Interviewer: How does a small helical binder grip a surface where greasy side chains lie among polar groups and exposed backbone? That is the problem posed by this site on an antibiotic biosynthesis monooxygenase family protein from Xanthomonadaceae.

The target sequence, possibly one domain of the protein, is: MDVHRLIAVTPVDSTRTPVRLPSQGISRMIDGLGFCVIYRARVHPDKEAKYIAAWSTLTSLIRSQRGGLGSRLHKGADGIWYAYAQWESAQARSDAFALPSVHPSAHADMMECIIEFLPEIPLDPIEDQLVPVSALRANASSR

The starting minibinder is: MPPPLSDAERREKADRAVQYILAMNGYPGEDSRVYRELKARVLRATPRARSATEIFVTAERLFAEYRAQ

Backbone model:
């Protein structure tokens, strides 16, 4: 608990430059597999359709206007909603979030649907063997 | 034209917007000085707000000003 509180505190008094690890695989991991985040929220059961619509609008615009590399939205068996999002780097995501919202009314709509804002989970991708399900269906249709 | 939000609605939406913006930028949440100051500024700037969107846009602007010092 104490560690999480320390991590949550952001220095407001200084210009912070991300610390680069010297020569380690950071450059390789960033260049190769990018940076991922899992966003989590509890959503009002009566507002799921509105949440999905607002999320979809924002995600499409983040992809076209802010350098987002796509996202998948999930309703977990635990009742929590998970959005797995992809970015070229942690810096690219930070730069995107420093700009004004791509769609303020969709953002406001999404916030209104959320019961509880849960902490994000940043992920450093190590391996990637995903195949999109839509690619499988398209191949099956052509047969 | 929609009517202005009630005072209770306005306070709720300001609270939601400020909590969201601070969380997404790694700032401390509820009970922090930044939270209290930003929320107070948002409420002062939005006495006749008609929507959550107006409050969110105002909160974004005021936070950007806060960050720029």

Designer: Every structure and binding change here is computed, with none measured. The binder starts with its first and third helices against the target. From the first, Lys13 forms a salt bridge with target Glu112, Arg16 hydrogen-bonds to the backbone of target Met111 and Ile114, Tyr20 hydrogen-bonds to target His107, and Met24 rests against target Phe97. From the third, Thr53, Phe56, Val57 and Glu60 cover the target around Pro100 to Pro104.

Interviewer: Call the best design so far the template. How do you rate Ala23Phe/Ala52Leu as a change to the starting binder?

Designer: Strongly beneficial, the prediction says, so this variant becomes the template. Binder Ala23 has no steady contact, whereas phenylalanine reaches the target's strand residues Phe117 and Leu118. On the third helix, Ala52 only grazes target Ala108 and Glu112, and leucine settles against both. The binder also repositions. Both edits plausibly bury more nonpolar surface, but their contributions cannot be separated.

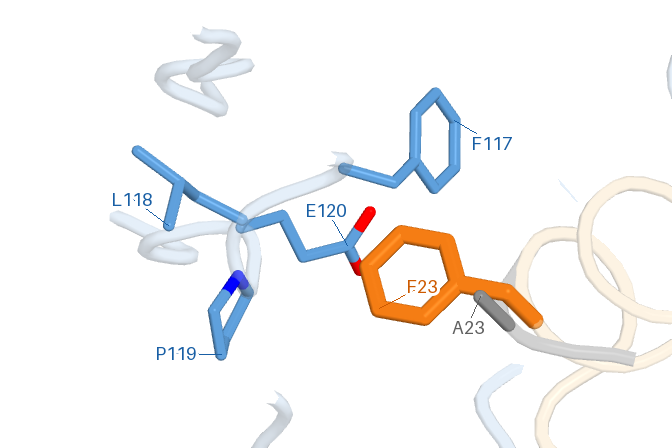
Binder edit Ala23Phe near target Phe117, Leu118 and Pro119, with the old side chain gray, the new one orange and the target's residues blue. Dashes in these pictures mark polar contacts in a single prediction; the description keeps to bonds found in a majority of the models.

Interviewer: Where does Phe23Leu/Phe56Leu stand relative to the template?

Designer: Far behind in predicted binding. Binder Leu23 hardly reaches target Phe117 and loses Leu118. Binder Phe56 spans target Ser101, Pro104, His107 and Met111, but leucine keeps only the last two. As the binder moves, its Glu60 also leaves target Pro100. Leucine preserves the greasiness, so I suspect the loss lies in the reach and breadth of one or both rings.

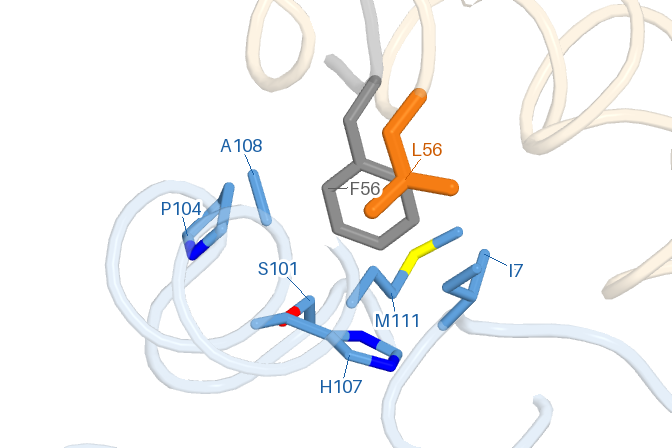
Binder edit Phe56Leu near target Ser101, Pro104, His107 and Met111.

Interviewer: Your verdict on Ala64Arg: tighter, looser or the same?

Designer: About the same in the model, so the template stays. Binder Ala64, on the third helix, has no steady partner. Arginine is long enough to lie against target Pro100, with some rearrangement of the complex, but it forms no salt bridge. An added contact need not bring a gain.

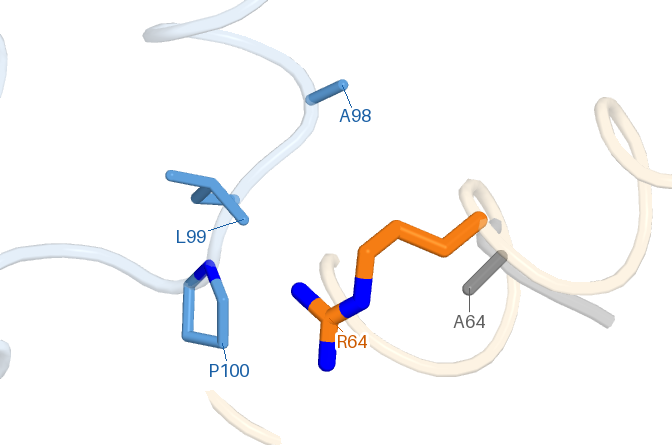
Binder edit Ala64Arg near target Ala98, Leu99 and Pro100.

Interviewer: How would you rate Leu52Ile/Thr53Asn?

Designer: Very harmful, most likely, and the model cannot place the binder with confidence. In the template, Leu52 meets target Ala108 and Glu112, while Thr53 meets target Pro104 and Ser105. Isoleucine branches closer to the backbone, and asparagine lacks threonine's methyl group. Either might spoil the fit between helices, though there is no reliable structure to check.

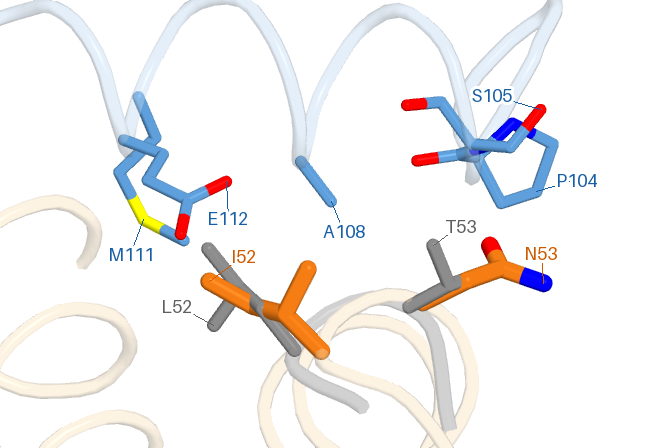
Binder edits Leu52Ile/Thr53Asn near target Pro104, Ser105, Ala108 and Glu112.

Interviewer: Where does Arg16Tyr/Leu52Phe fall against the template?

Designer: Far behind, by prediction, again with no trustworthy arrangement. Binder Arg16 touches target Met111 and hydrogen-bonds to the backbone of Ile114. A rigid tyrosine may be unable to copy that, and phenylalanine may crowd the spot that binder Leu52 fills beside target Ala108. Both explanations are inferences.

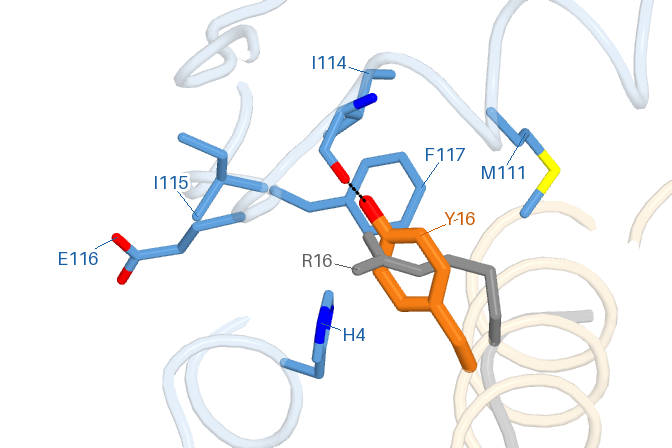
Binder edit Arg16Tyr near target Met111, Ile114 and Phe117.

Interviewer: Is Asp31Ile/Phe56Leu tighter, looser or unchanged?

Designer: Much looser, as modelled, and its placement is uncertain. Binder Asp31 sits in a loop with no lasting target contact, so suspicion falls on losing the Phe56 ring and its spread from target Ser101 to Met111. Both variants with Leu56 fare badly, but each has another edit, and a greasy isoleucine could disturb the binder's loop.

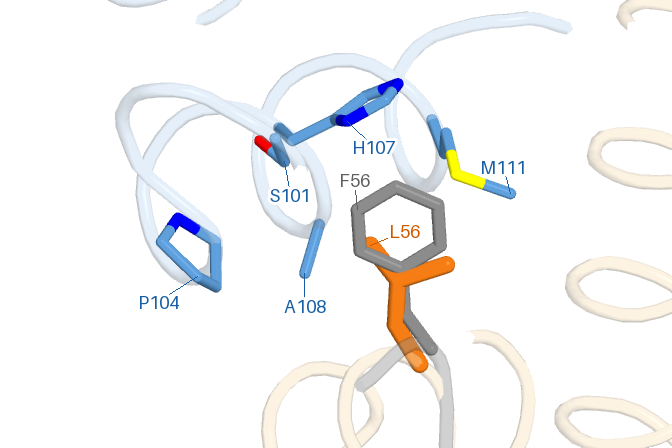
Binder edit Phe56Leu near target Pro104, His107, Ala108 and Met111.

Interviewer: What is your rating of Tyr20Ser/Gly29Met?

Designer: A large predicted loss. Binder Tyr20 hydrogen-bonds to target His107 and nestles among His107, Met110, Met111 and Phe117. In a shifted complex, serine still makes a hydrogen bond to His107, but retains only Met111 as a packing partner. That suggests the ring matters beyond its hydroxyl. Binder position 29 stays clear of the target either way, although replacing a loop glycine could carry its own cost.

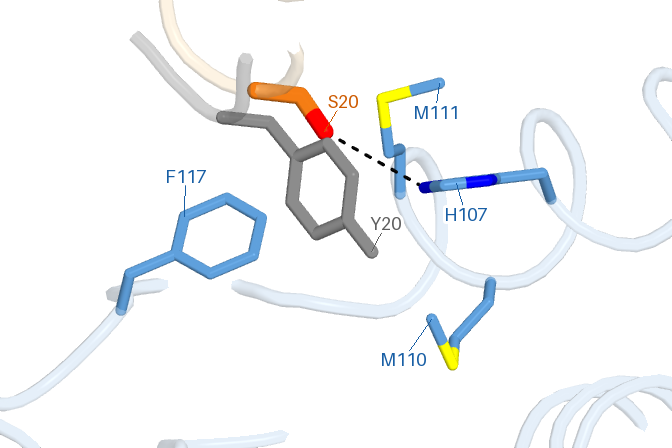
Binder edit Tyr20Ser near target His107, Met110, Met111 and Phe117.

Interviewer: How does Arg16Asn/Glu30His compare with the template?

Designer: It is expected to trail by a wide margin. Binder Asn16 loses arginine's hydrogen bond to the target Ile114 backbone and only brushes Met111, Glu112 and Phe117. Asparagine can donate hydrogen bonds, but is probably too short here. The binder moves, and its loop residue 30, previously out of contact, skims target Met1 with no evident benefit.

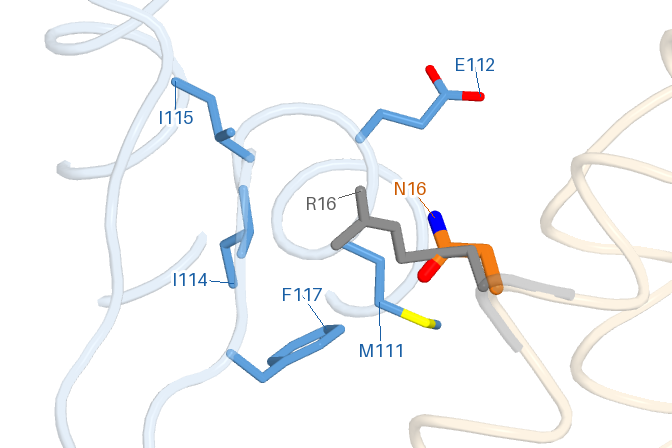
Binder edit Arg16Asn near target Met111, Glu112, Ile114 and Phe117.

Interviewer: And the verdict on Met24Leu?

Designer: Tighter in the prediction, and it becomes the template. Binder Met24 lies against target Tyr39 and Phe97. Leucine keeps the Phe97 contact, and its backbone now hydrogen-bonds to Tyr39. The binder resettles so that its Phe23 gains target Tyr39 and Arg40, while its Lys13 gives up the salt bridge to target Glu112. The more compact side chain seems to seat the first helix better against the strands, which apparently outweighs the lost charge pair.

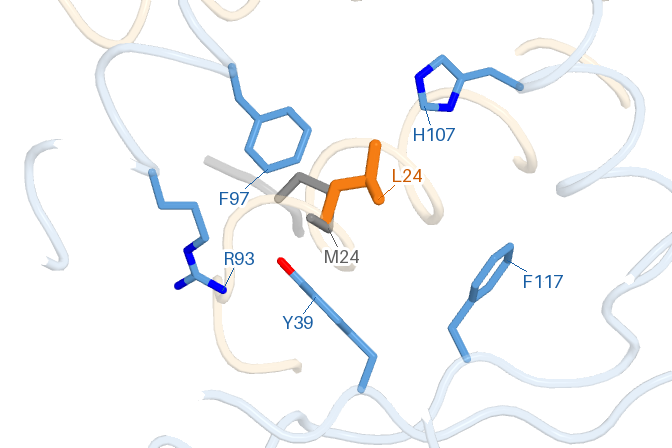
Binder edit Met24Leu near target Tyr39 and Phe97.

Interviewer: How do you rate Arg16Tyr/Leu24Asn?

Designer: Very harmful, in all likelihood, with no dependable model of the complex. Tyrosine removes the arginine that bonds to the backbone of target Met111 and Ile114, and asparagine puts a polar amide where binder Leu24 meets target Phe97. Either could be responsible, though this is another poor showing for a variant carrying Tyr16.

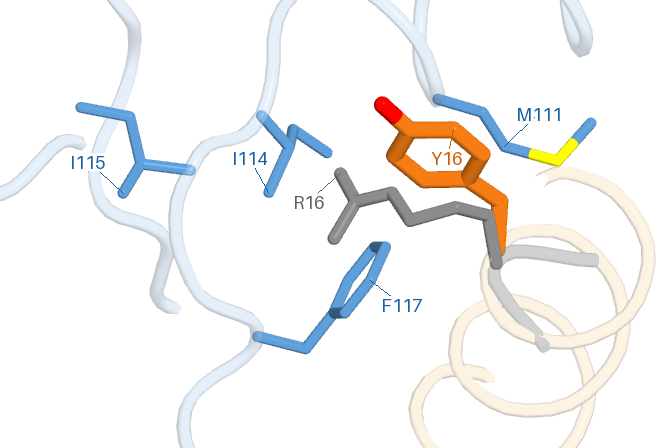
Binder edit Arg16Tyr near target Met111, Ile114 and Phe117, with the variant laid onto the earlier design's pose.

Interviewer: Where does Phe23Ser/Glu60Asp stand?

Designer: Far behind the template, the model predicts. Binder Phe23 covers target Tyr39, Arg40 and Phe117, whereas serine has only glancing contact with Phe117 and Glu120. Binder Leu24 loses its backbone bond to target Tyr39 too. Binder Asp60 keeps glutamate's hydrogen bond to the target Ser101 backbone, but stops packing against Pro100 and Ser101. Both positions shed contacts, so this variant alone cannot assign blame.

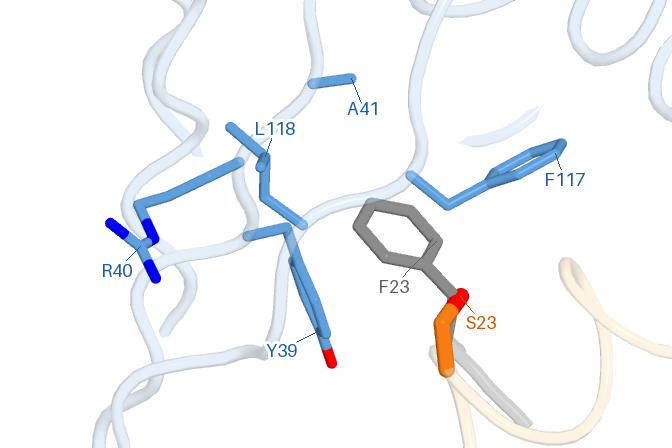
Binder edit Phe23Ser near target Tyr39, Arg40 and Phe117.

Interviewer: Tighter, looser or the same for Met1Gln/Glu60Asp?

Designer: Tighter, as computed, and both edits enter the template. Binder residue 1 has no steady target contact before or after. Asp60 again keeps the bond to target Ser101 and sheds the packing around Pro100. The contacts do not explain the gain, and neither edit can claim it alone. Since aspartate is evidently tolerated, Phe23Ser becomes the likelier cause of the previous loss.

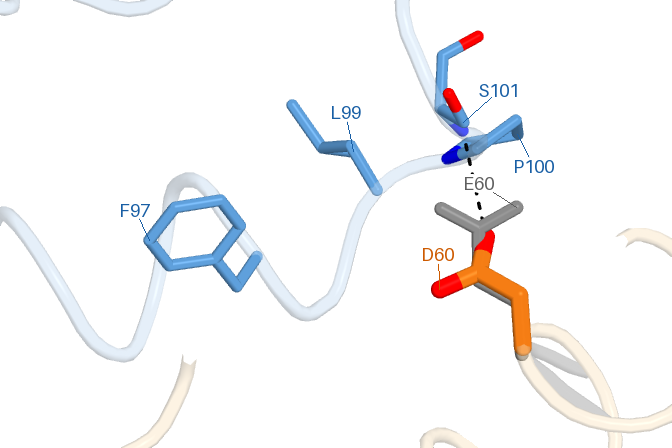
Binder edit Glu60Asp near target Pro100 and Ser101.

Interviewer: Rate Ala17Ser for me.

Designer: Harmful, most likely, so the template keeps alanine. Either residue at this position on the binder's first helix only grazes target Met111, so the contacts offer no explanation. Serine favors helices less than alanine does, and its hydroxyl may sit poorly beside a methionine.

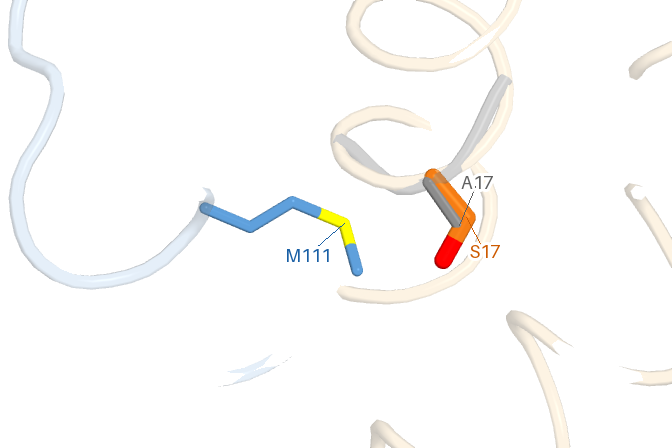
Binder edit Ala17Ser near target Met111.

Interviewer: Where would you place Arg16Leu/Ala64Arg?

Designer: About level in predicted binding, and the template is unchanged. Binder Leu16 trades arginine's hydrogen bonds to the target backbone for packing against Met111 and Glu112, while keeping Phe117. Binder Ala64 by now touches target Ala98, and arginine extends that to Leu99 and Pro100. The complex adjusts, bringing binder Tyr20 against target Ile114. Gains and losses may be cancelling.

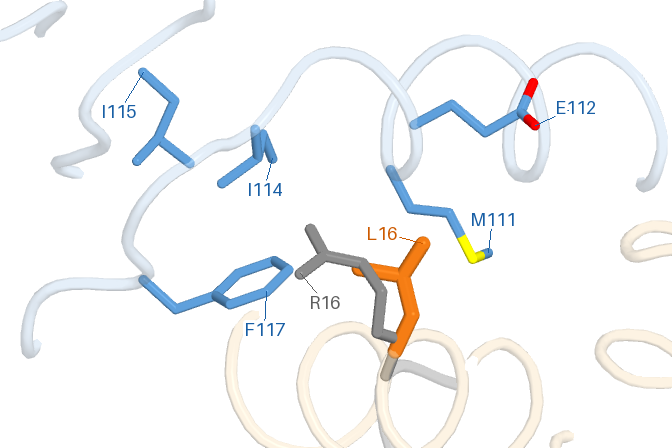
Binder edit Arg16Leu, made together with Ala64Arg, near target Met111, Glu112, Ile114 and Phe117.

Interviewer: What is the verdict on Arg16Leu alone?

Designer: Much looser, according to the model. Leucine has the same target partners as in the paired variant, and again cannot bond to the backbone. Binder Asn25 also loses target Phe97, and binder Ala64 loses target Ala98. This isolates the value of Arg16. It also implies that Arg64 compensates when position 16 is leucine, despite making little difference in an earlier template.

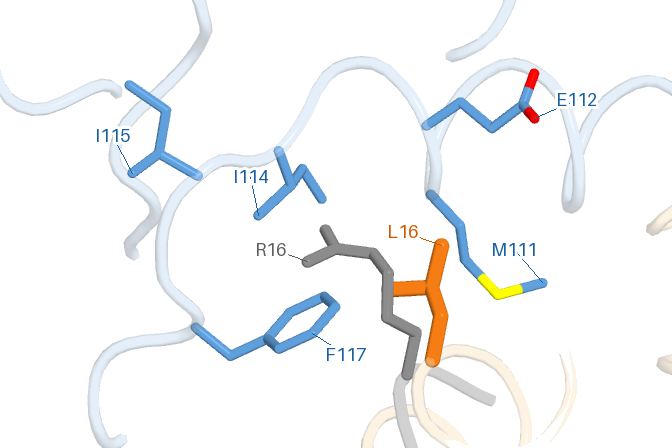
Binder edit Arg16Leu near target Met111, Glu112, Ile114 and Phe117.

Interviewer: How does Phe23Leu/Asp60Arg rate?

Designer: Strongly harmful, by prediction. Binder Leu23 keeps target Phe117 but loses Tyr39 and Arg40. Binder Arg60 swaps the bond to target Ser101 for one to the Leu99 backbone, and lies along Phe97, Pro100 and Ser101. The binder shifts, restoring its Lys13 salt bridge, and its Leu24 packs against target Tyr39 and Phe97 but loses the backbone bond. Binder Gln19 leaves target Phe117, and binder Phe56 leaves target Pro104. The new contacts seem to come at the expense of the aromatic anchors, and either edit could contribute.

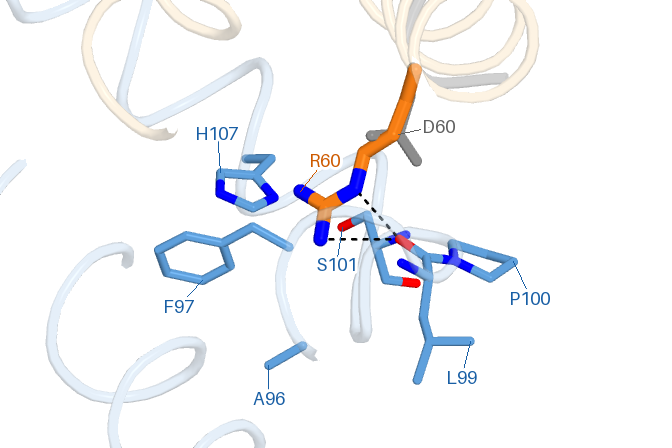
Binder edit Asp60Arg near target Phe97, Leu99, Pro100 and Ser101.

Interviewer: Where does Asn25Asp stand against the template?

Designer: Behind it in the prediction, so it is not kept. Binder Asn25 rests against target Phe97. Aspartate instead engages target Arg5 through a salt bridge, a backbone hydrogen bond and packing. In that altered arrangement, binder Phe23 and Leu24 lose their hold on target Tyr39, and binder Ala64 leaves target Ala98. The charge appears to draw the binder out of a better seat.

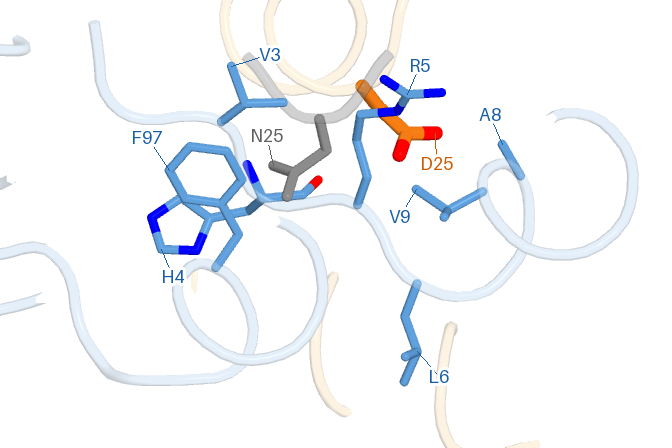
Binder edit Asn25Asp near target Arg5 and Phe97.

Interviewer: Which design comes out best overall?

Designer: The one carrying Met1Gln/Ala23Phe/Met24Leu/Ala52Leu/Glu60Asp. It is predicted to bind far better than the start, with a confidently modelled interface.

Its sequence is: QPPPLSDAERREKADRAVQYILFLNGYPGEDSRVYRELKARVLRATPRARSLTEIFVTADRLFAEYRAQ

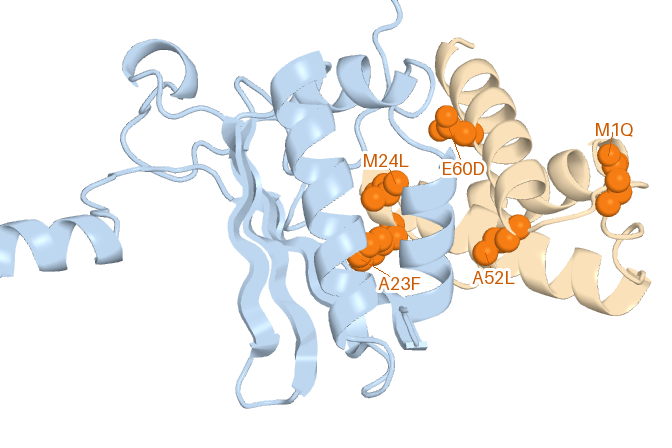
The whole final complex, with the target pale blue, the binder pale orange and the side chains that differ from the start as orange spheres.

Interviewer: What does this target want from a binder?

Designer: The predictions favor broad nonpolar contact, supported by hydrogen bonds to the target backbone. On the binder's first helix, that means Arg16 reaching the backbone of target Met111 and Ile114, Tyr20 against target His107 and the neighboring methionines, and Phe23 across target Tyr39, Arg40 and Phe117. Alanine suits binder position 17, leucine 24 and neutral asparagine 25.

On the third helix, they favor Leu52 beside target Ala108, Thr53 against target Pro104, Phe56 spanning target Ser101 to Met111, and a short acid at 60 bonding to target Ser101. Much of the evidence for those positions, and for 20 and 23, comes from paired edits.

They disfavor shrinking the aromatic side chains, replacing Arg16 without compensation, and gaining a salt bridge at the cost of the contacts around target Tyr39.